Designing a minibinder against an Arcobacteraceae N-acetyltransferase

The target is an N-acetyltransferase from Arcobacteraceae, or possibly one domain of it: MTLKSHTQIKNYERLLVDIESFYPNFKTWYSTKVIPGIINDTREILTEYREDTLVGIAIIKKEKQEQKICTIKIIPEYQNRGIGVKLFKRALNKLSTDKPFVTVPEERFHEFHKIFIHFGFKLTEVKTGYYRKGKKEYIYNGSLKD

The starting binder is: MKYSEEDKQFIKAFKRAVKRFKAKSKRQREVKKALLKALDELNLEEAYRIMREARDRGVLSRKDVDFILKKAYKEYFDWLKKQ

A model of the two together, with the target as the first chain:
Amino acid sequence: MTLKSHTQIKNYERLLVDIESFYPNFKTWYSTKVIPGIINDTREILTEYREDTLVGIAIIKKEKQEQKICTIKIIPEYQNRGIGVKLFKRALNKLSTDKPFVTVPEERFHEFHKIFIHFGFKLTEVKTGYYRKGKKEYIYNGSLKD
Amino acid sequence: MKYSEEDKQFIKAFKRAVKRFKAKSKRQREVKKALLKALDELNLEEAYRIMREARDRGVLSRKDVDFILKKAYKEYFDWLKKQ
Repeated sequence: MTLKSHTQIKNYERLLVDIESFYPNFKTWYSTKVIPGIINDTREILTEYREDTLVGIAIIKKEKQEQKICTIKIIPEYQNRGIGVKLFKRALNKLSTDKPFVTVPEERFHEFHKIFIHFGFKLTEVKTGYYRKGKKEYIYNGSLKD
Repeated sequence: MKYSEEDKQFIKAFKRAVKRFKAKSKRQREVKKALLKALDELNLEEAYRIMREARDRGVLSRKDVDFILKKAYKEYFDWLKKQ
């Protein structure tokens, strides 16, 4: 995907803004890692639309030595309709591994765990307090660094 | 294209970041001039296209792209906080 305008970047950020309840440094990370990464071809944003509404977004890291699904977000009104699974499959097709590093906040664990196990992912770590005080992060196919 | 005040302030921050970038070659000076022209014309799409093409051709390194965009967004967020 190619960046077309600042408006497009802001629209993606807007959909992702409530992610800050799970990842407090999201805005800084998005602007300093994701956007330059799109220009550098080391990150990609995948989108899903229904009608003309942006309903889902995924962000991946596709570096030579590191393949990640960094986030998947579907707006609440469109959840549980298979859109998250579709974005997940599209993300896997863009990566050079079928077992990318993925983290999931505790609130989303039940939504993604069965899907991840179906694709052969391994739950490798549960870490409390890494992103949010007192909240668990579920980690697949790798480990968080301290 | 119609830009909000926030978009115009980001363009101003982007221009400053480009101006701070120290071009080391003739090709980099040409990219710098093209970026400034696009930003003077309020054409963010063209500015992003120029940066991507310069990276694809190896005129700008990954570090050069990181420098320019991180500086631009830092100044833009600093401006937002003062509003």

All structures and binding outcomes here are computed predictions, with no experiment behind them.

1. How do the binder mutations E45→Y, V65→L and L69→D look for binding? Poor: predicted binding deteriorates. In the starting binder, E45 on helix 3 rests against target K4, while on helix 4, V65 meets target I39 and N40, and L69 meets target P36. The variant cannot be placed reliably on the target, so its contacts are unknown. A charge beside the nonpolar proline may be costly.

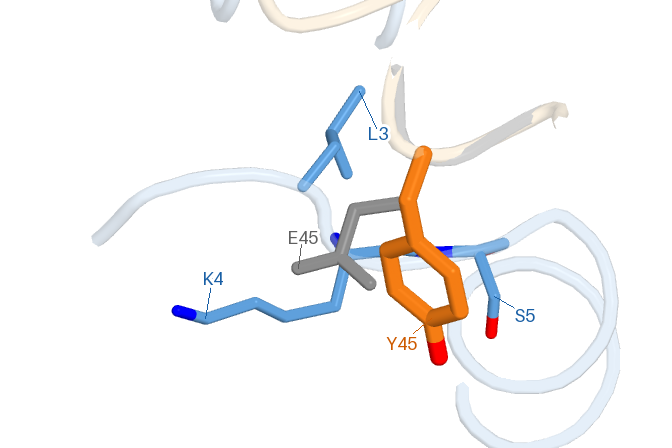
E45→Y laid onto the earlier pose near target L3, K4 and S5, with the old side chain gray, the new one orange and target residues blue. Here and below, any dashes link polar atoms that lie close in one sampled model; the discussion ignores those that don't recur across predictions.

2. Is it true that E45→Y, R55→H and Y73→T would impair recognition of the target? True, according to the prediction. Binder R55 originally lies against target I39 and N40, and binder Y73 against target S31. Their shorter replacements might not reach, but no dependable pose emerges to show this.

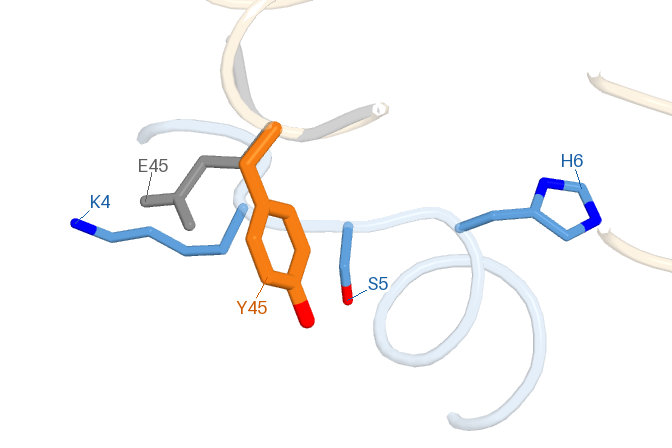
E45→Y laid onto the earlier pose, beside target K4, S5 and H6.

3. Do E45→S, L69→R and K70→R favor binding or disfavor it? They are predicted to disfavor it, and the binder's placement becomes uncertain. Binder K70 touches target T32 and sits near the positive target K33. Arginine keeps that possible repulsion, and another at position 69 could add to it.

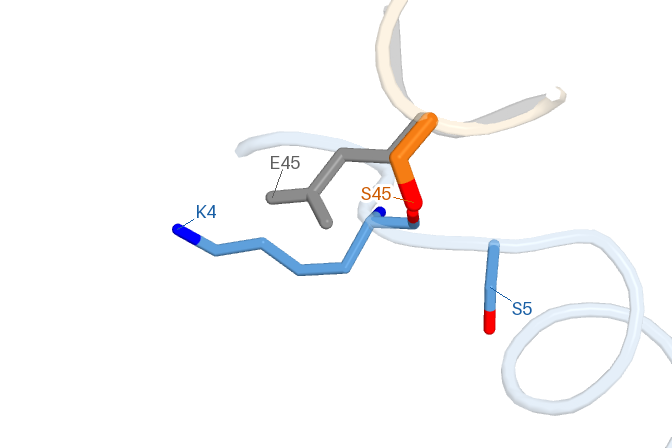
E45→S laid onto the earlier pose, beside target K4 and S5.

4. For binding, is S61→N an upgrade or a downgrade? Neither; it is modelled as a sideways move. Binder S61, in a loop, only grazes target N40, and asparagine finds no lasting partner. Hydrogen bonds appear from binder D7 to target H6 and from binder R52 to the backbone of target I38, without evident benefit. The mutation is not kept.

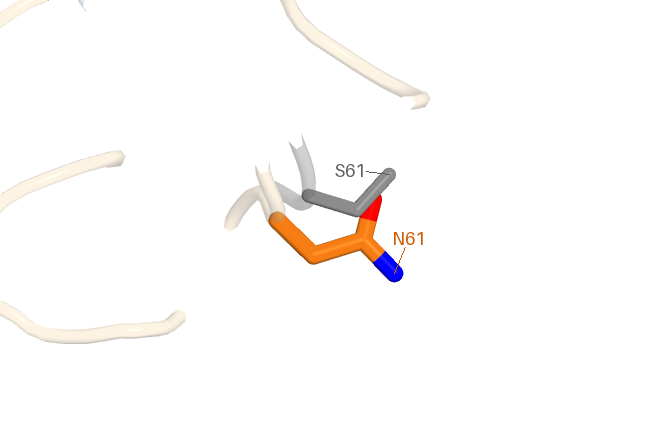
S61→N, with no target residue near enough to draw.

5. Do E6→Q, R52→I and K70→S strengthen binding? No, predicted binding gets weaker, with no trustworthy pose. Beforehand, binder E6 just brushes target K10, whereas binder R52 leans on target I39 and forms a salt bridge with target D41. Isoleucine cannot make that bridge, and serine may fall short of target T32. Either could contribute.

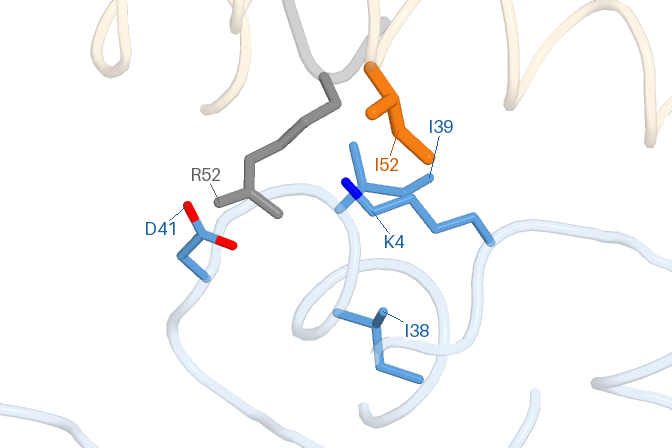
R52→I near target K4, I38, I39 and D41.

6. What's the binding verdict on D7→S, R52→K and R62→M? Unfavorable: weaker binding is expected. The original residues form salt bridges with target K10, D41 and E63, respectively, and only the lysine substitution preserves a charge. Lost charge pairing is a plausible cause, though the new arrangement is too uncertain to inspect.

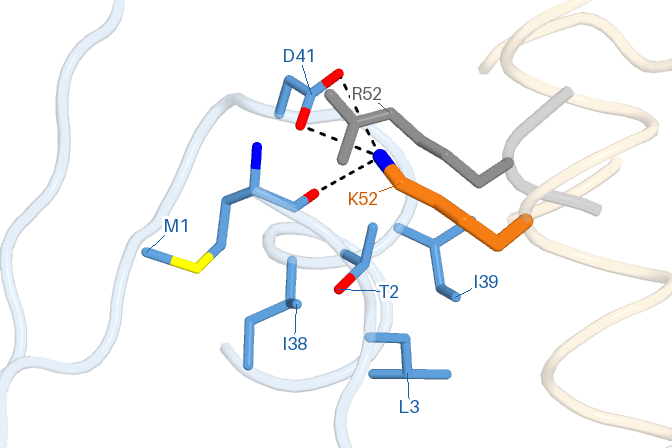
R52→K near target M1, T2, L3, I38, I39 and D41.

7. How do F10→L, E45→F and R62→M look for binding? Unpromising: computed binding declines, and no clear pose is found. Binder F10 on helix 1 gives up the ring that lies against target H6, while the other mutations remove charges near target K4 and E63. Their effects cannot be separated here.

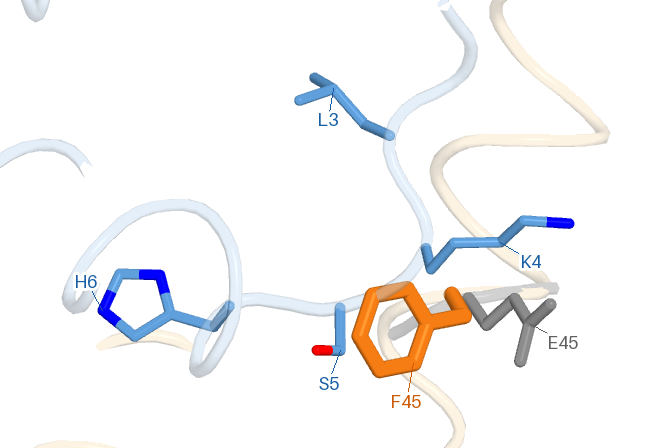
E45→F laid onto the earlier pose, beside target L3, K4, S5 and H6.

8. Is it true that E45→Y alone would impair recognition? Yes, recognition is predicted to suffer, and the binder loses its well-defined placement. A bulky, neutral ring replaces the glutamate beside target K4. This suggests that the lysine prefers an acidic neighbor, although the starting contact is not a salt bridge.

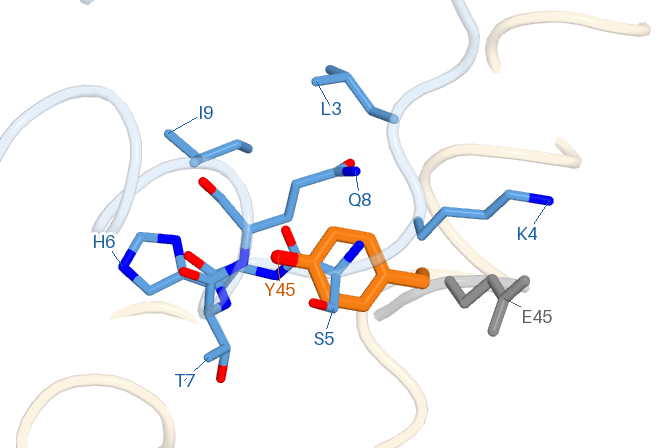
E45→Y laid onto the earlier pose, beside target residues L3 through I9.

9. Does R62→K favor binding or disfavor it? It disfavors it in the prediction, leaving the pose unresolved. Binder R62 on helix 4 lies along target N40 and T42 and pairs with target E63. Lysine keeps the charge, so arginine's longer reach or its broad, hydrogen-bonding tip probably matters too.

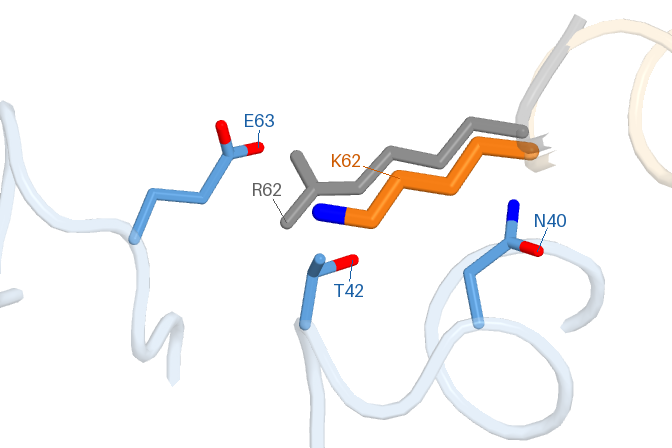
R62→K near target N40, T42 and E63.

10. Is E45→R an upgrade or a downgrade for binding? A predicted downgrade, again without a reliable pose. Arginine would put a positive charge next to target K4, which fits the inferred preference for an acid. The starting binder is still the best design so far.

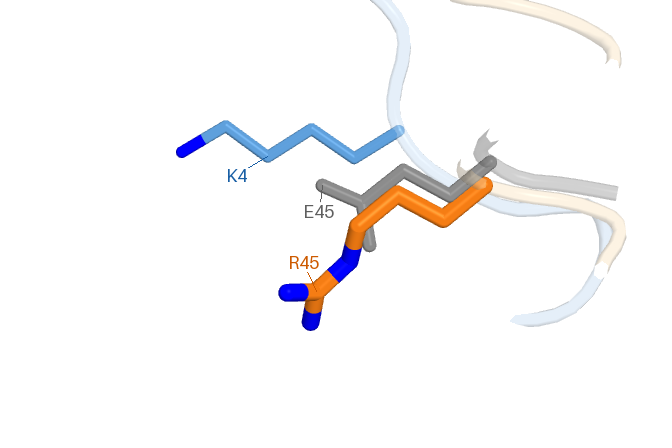
E45→R near target K4.

11. Do R49→N, Y73→F and F77→N strengthen binding? Yes, predicted binding is far stronger. On helix 4, binder Y73 touches only target S31, but F73 also reaches target H6, I9 and I35. Shedding the hydroxyl may let the ring settle against this partly hydrophobic patch, though the mutation is not tested alone. Binder N77 loses the contact F77 had with target S31, and N49 skims target T2, where R49 had no stable partner. Elsewhere, binder Y3 meets target S5, binder D7 hydrogen-bonds to the backbone of target H6, and binder Y48 leaves target I9. All three mutations are carried forward.

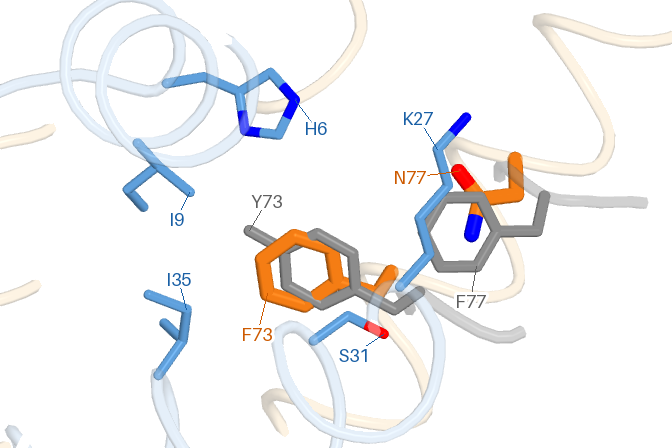
Y73→F and F77→N near target H6, I9, K27, S31 and I35.

12. What's the binding verdict on R62→E? Very unfavorable: predicted binding is far weaker than for design 11, and no credible pose remains. Binder R62 sits against target N40 and bridges to target E63. Reversing its charge probably turns that attraction into repulsion.

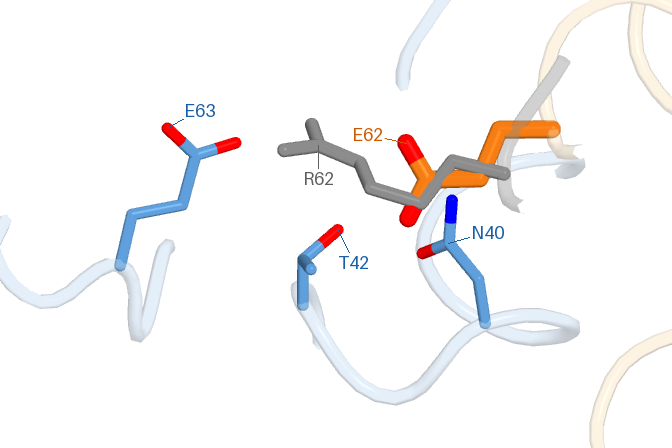
R62→E near target N40, T42 and E63.

13. How do L42→E, D66→E and L69→V look for binding? Promising: predicted binding improves. Binder L69 covers target P36 and I39, whereas the smaller valine covers target I35 and P36. Binder E66 only lightly touches target P36 and N40, and the hydrogen bonds from binder D66 and R55 to that asparagine disappear. Binder position 42 has no persistent contact before or after. These contacts do not clearly explain the gain, but all three mutations are kept.

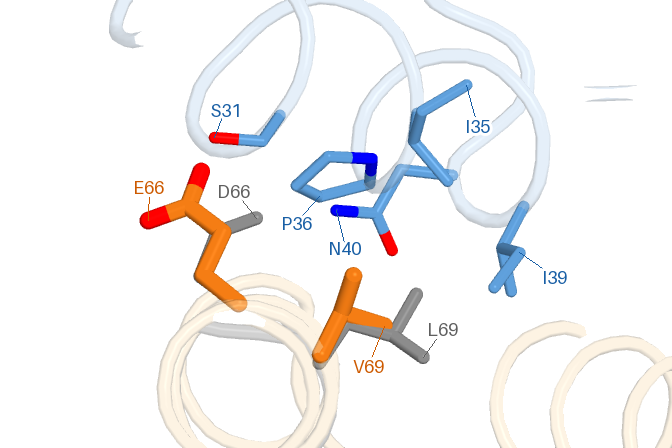
L69→V and D66→E near target S31, I35, P36, I39 and N40.

14. Is it true that D56→R would impair recognition? Not true; recognition is predicted to improve over design 13. Neither residue at this helix 3 position holds a contact with the target, though binder Y3 gains a hydrogen bond to the backbone of target K4. The effect seems indirect, perhaps through overall charge or helix positioning. This becomes the best design so far.

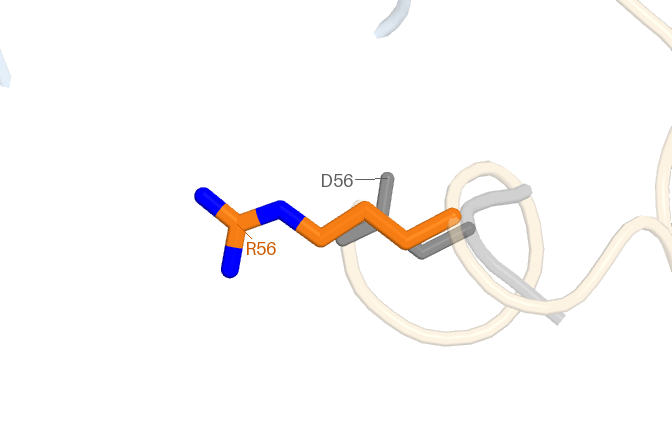
D56→R, with no target residue near enough to draw.

15. Do E45→R, E66→Q and V69→T favor binding or disfavor it? They are predicted to disfavor it relative to design 14. Binder R45 still touches target K4, but now like charges sit together. Binder T69 keeps valine's contacts with target I35 and P36 while bringing a hydroxyl to that nonpolar surface. Either mismatch could hurt. Binder Q66 stays as marginal as E66, and binder D7 loses its packing against target H6.

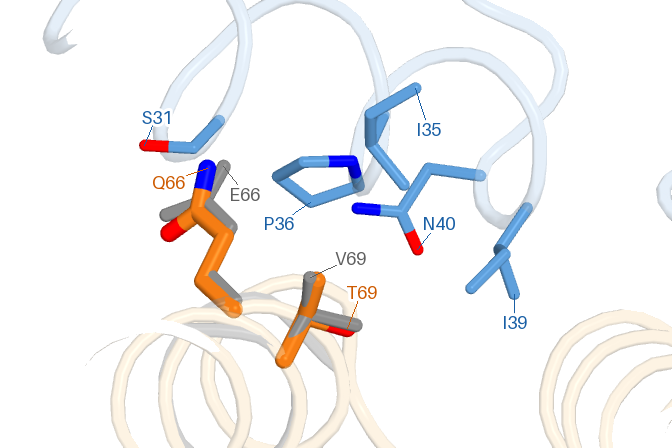
V69→T and E66→Q near target S31, I35, P36, I39 and N40.

16. Is the variant with F10→L, L44→M and R55→N an upgrade or a downgrade? A large downgrade in predicted binding. Binder positions 10 and 55 keep their partners, target H6 and N40, while M44 on helix 3 retains target H6 but loses target S5. Binder Y3 lets go of target K4 and S5, and binder S4 loses its hydrogen bond to target T7. This loosening of the binder's N-terminus may outweigh new contacts from binder D7 to target H6 and K10, and from binder Y48 to target I9.

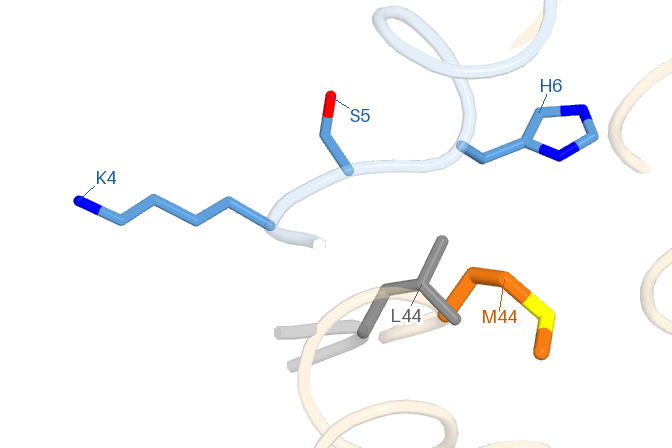
L44→M near target K4, S5 and H6.

17. Do R62→E, F73→L and Y76→F strengthen binding? No, computed binding gets far weaker. Binder E62 keeps the packing and backbone hydrogen bond with target N40, but the salt bridge to target E63 is gone. Where binder F73 spans target H6, S31 and I35, leucine reaches only the serine. Both losses probably matter. Binder F76 meets target H6 as tyrosine did, while binder Y3 loses its hydrogen bond to target K4.

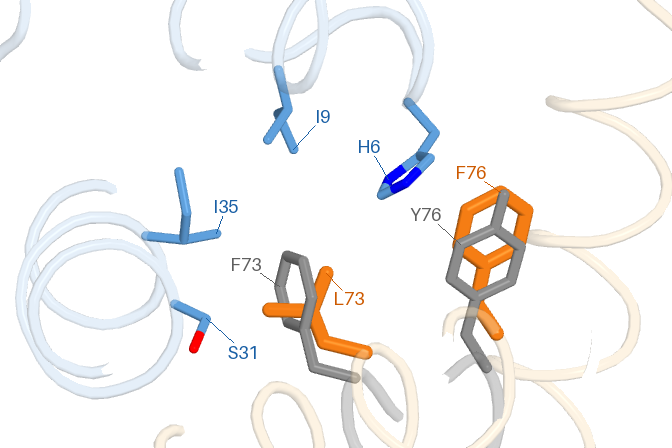
F73→L and Y76→F near target H6, I9, S31 and I35.

18. What's the binding verdict on V69→L, K71→E and E75→D? Indifferent: no real change is predicted. Binder L69 keeps target P36 but loses target I35, and binder positions 71 and 75 still have no regular partner. Binder R55 regains its hydrogen bond to target N40 and binder F73 its contact with target I9, while binder Y3 loses its bond to target K4. These shifts may cancel, and the mutations are not kept.

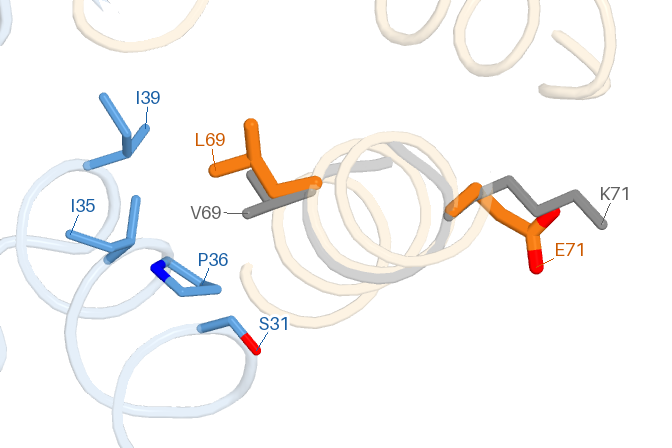
V69→L and K71→E near target S31, I35, P36 and I39.

19. How do D7→E, R55→W and Y76→W look for binding? Very poor: predicted binding deteriorates sharply, and the binder cannot be positioned with confidence. Binder D7 on helix 1 hydrogen-bonds to the backbone of target H6 and T7 and to the threonine's side chain, a geometry that a longer acid might upset. The tryptophans could also crowd target N40 and H6, where binder R55 and Y76 rest.

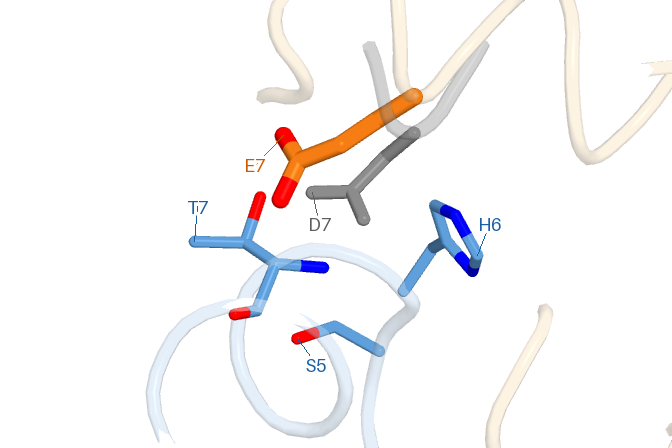
D7→E laid onto the earlier pose, beside target S5, H6 and T7.

The best design overall is design 14, which carries L42→E, R49→N, D56→R, D66→E, L69→V, Y73→F and F77→N. Its interface is confidently modelled, and it is predicted to bind far better than the starting binder.

Its sequence is: MKYSEEDKQFIKAFKRAVKRFKAKSKRQREVKKALLKALDEENLEEAYNIMREARRRGVLSRKDVEFIVKKAFKEYNDWLKKQ

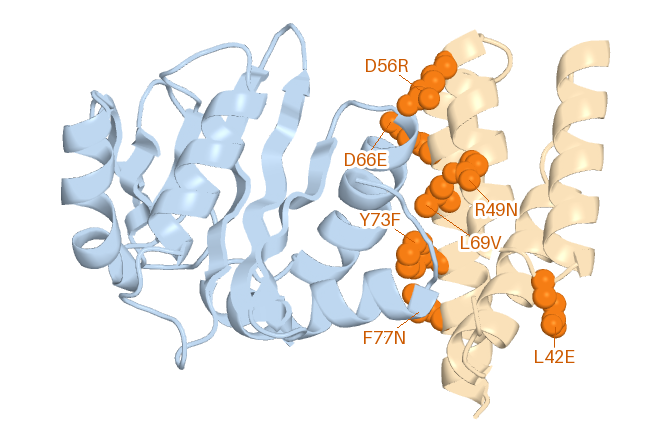
The final complex, with the target pale blue, the binder pale orange and side chains that differ from the start as orange spheres.

The predictions favor a nonpolar face on binder helix 4: phenylalanine at 73 against target H6, S31 and I35, valine or leucine at 69 over target P36, and V65 beside target I39. They also favor arginine at binder position 62, paired with target E63, and glutamate at 45, next to target K4. Single mutations support both choices, as well as arginine at 56, away from direct contact. Binder F10, L44 and Y76 supply aromatic and aliphatic packing around target H6, while binder Y3, S4 and the short acid D7 hydrogen-bond along the target stretch from K4 to T7.

The predictions argue most directly against lysine or glutamate at binder position 62 and tyrosine or arginine at 45. With less certainty, because these mutations come in combinations, they also discourage polar or charged residues at 69, losing the ring at 73, tryptophans at 55 and 76, and changes that loosen the binder's N-terminal hydrogen bonds.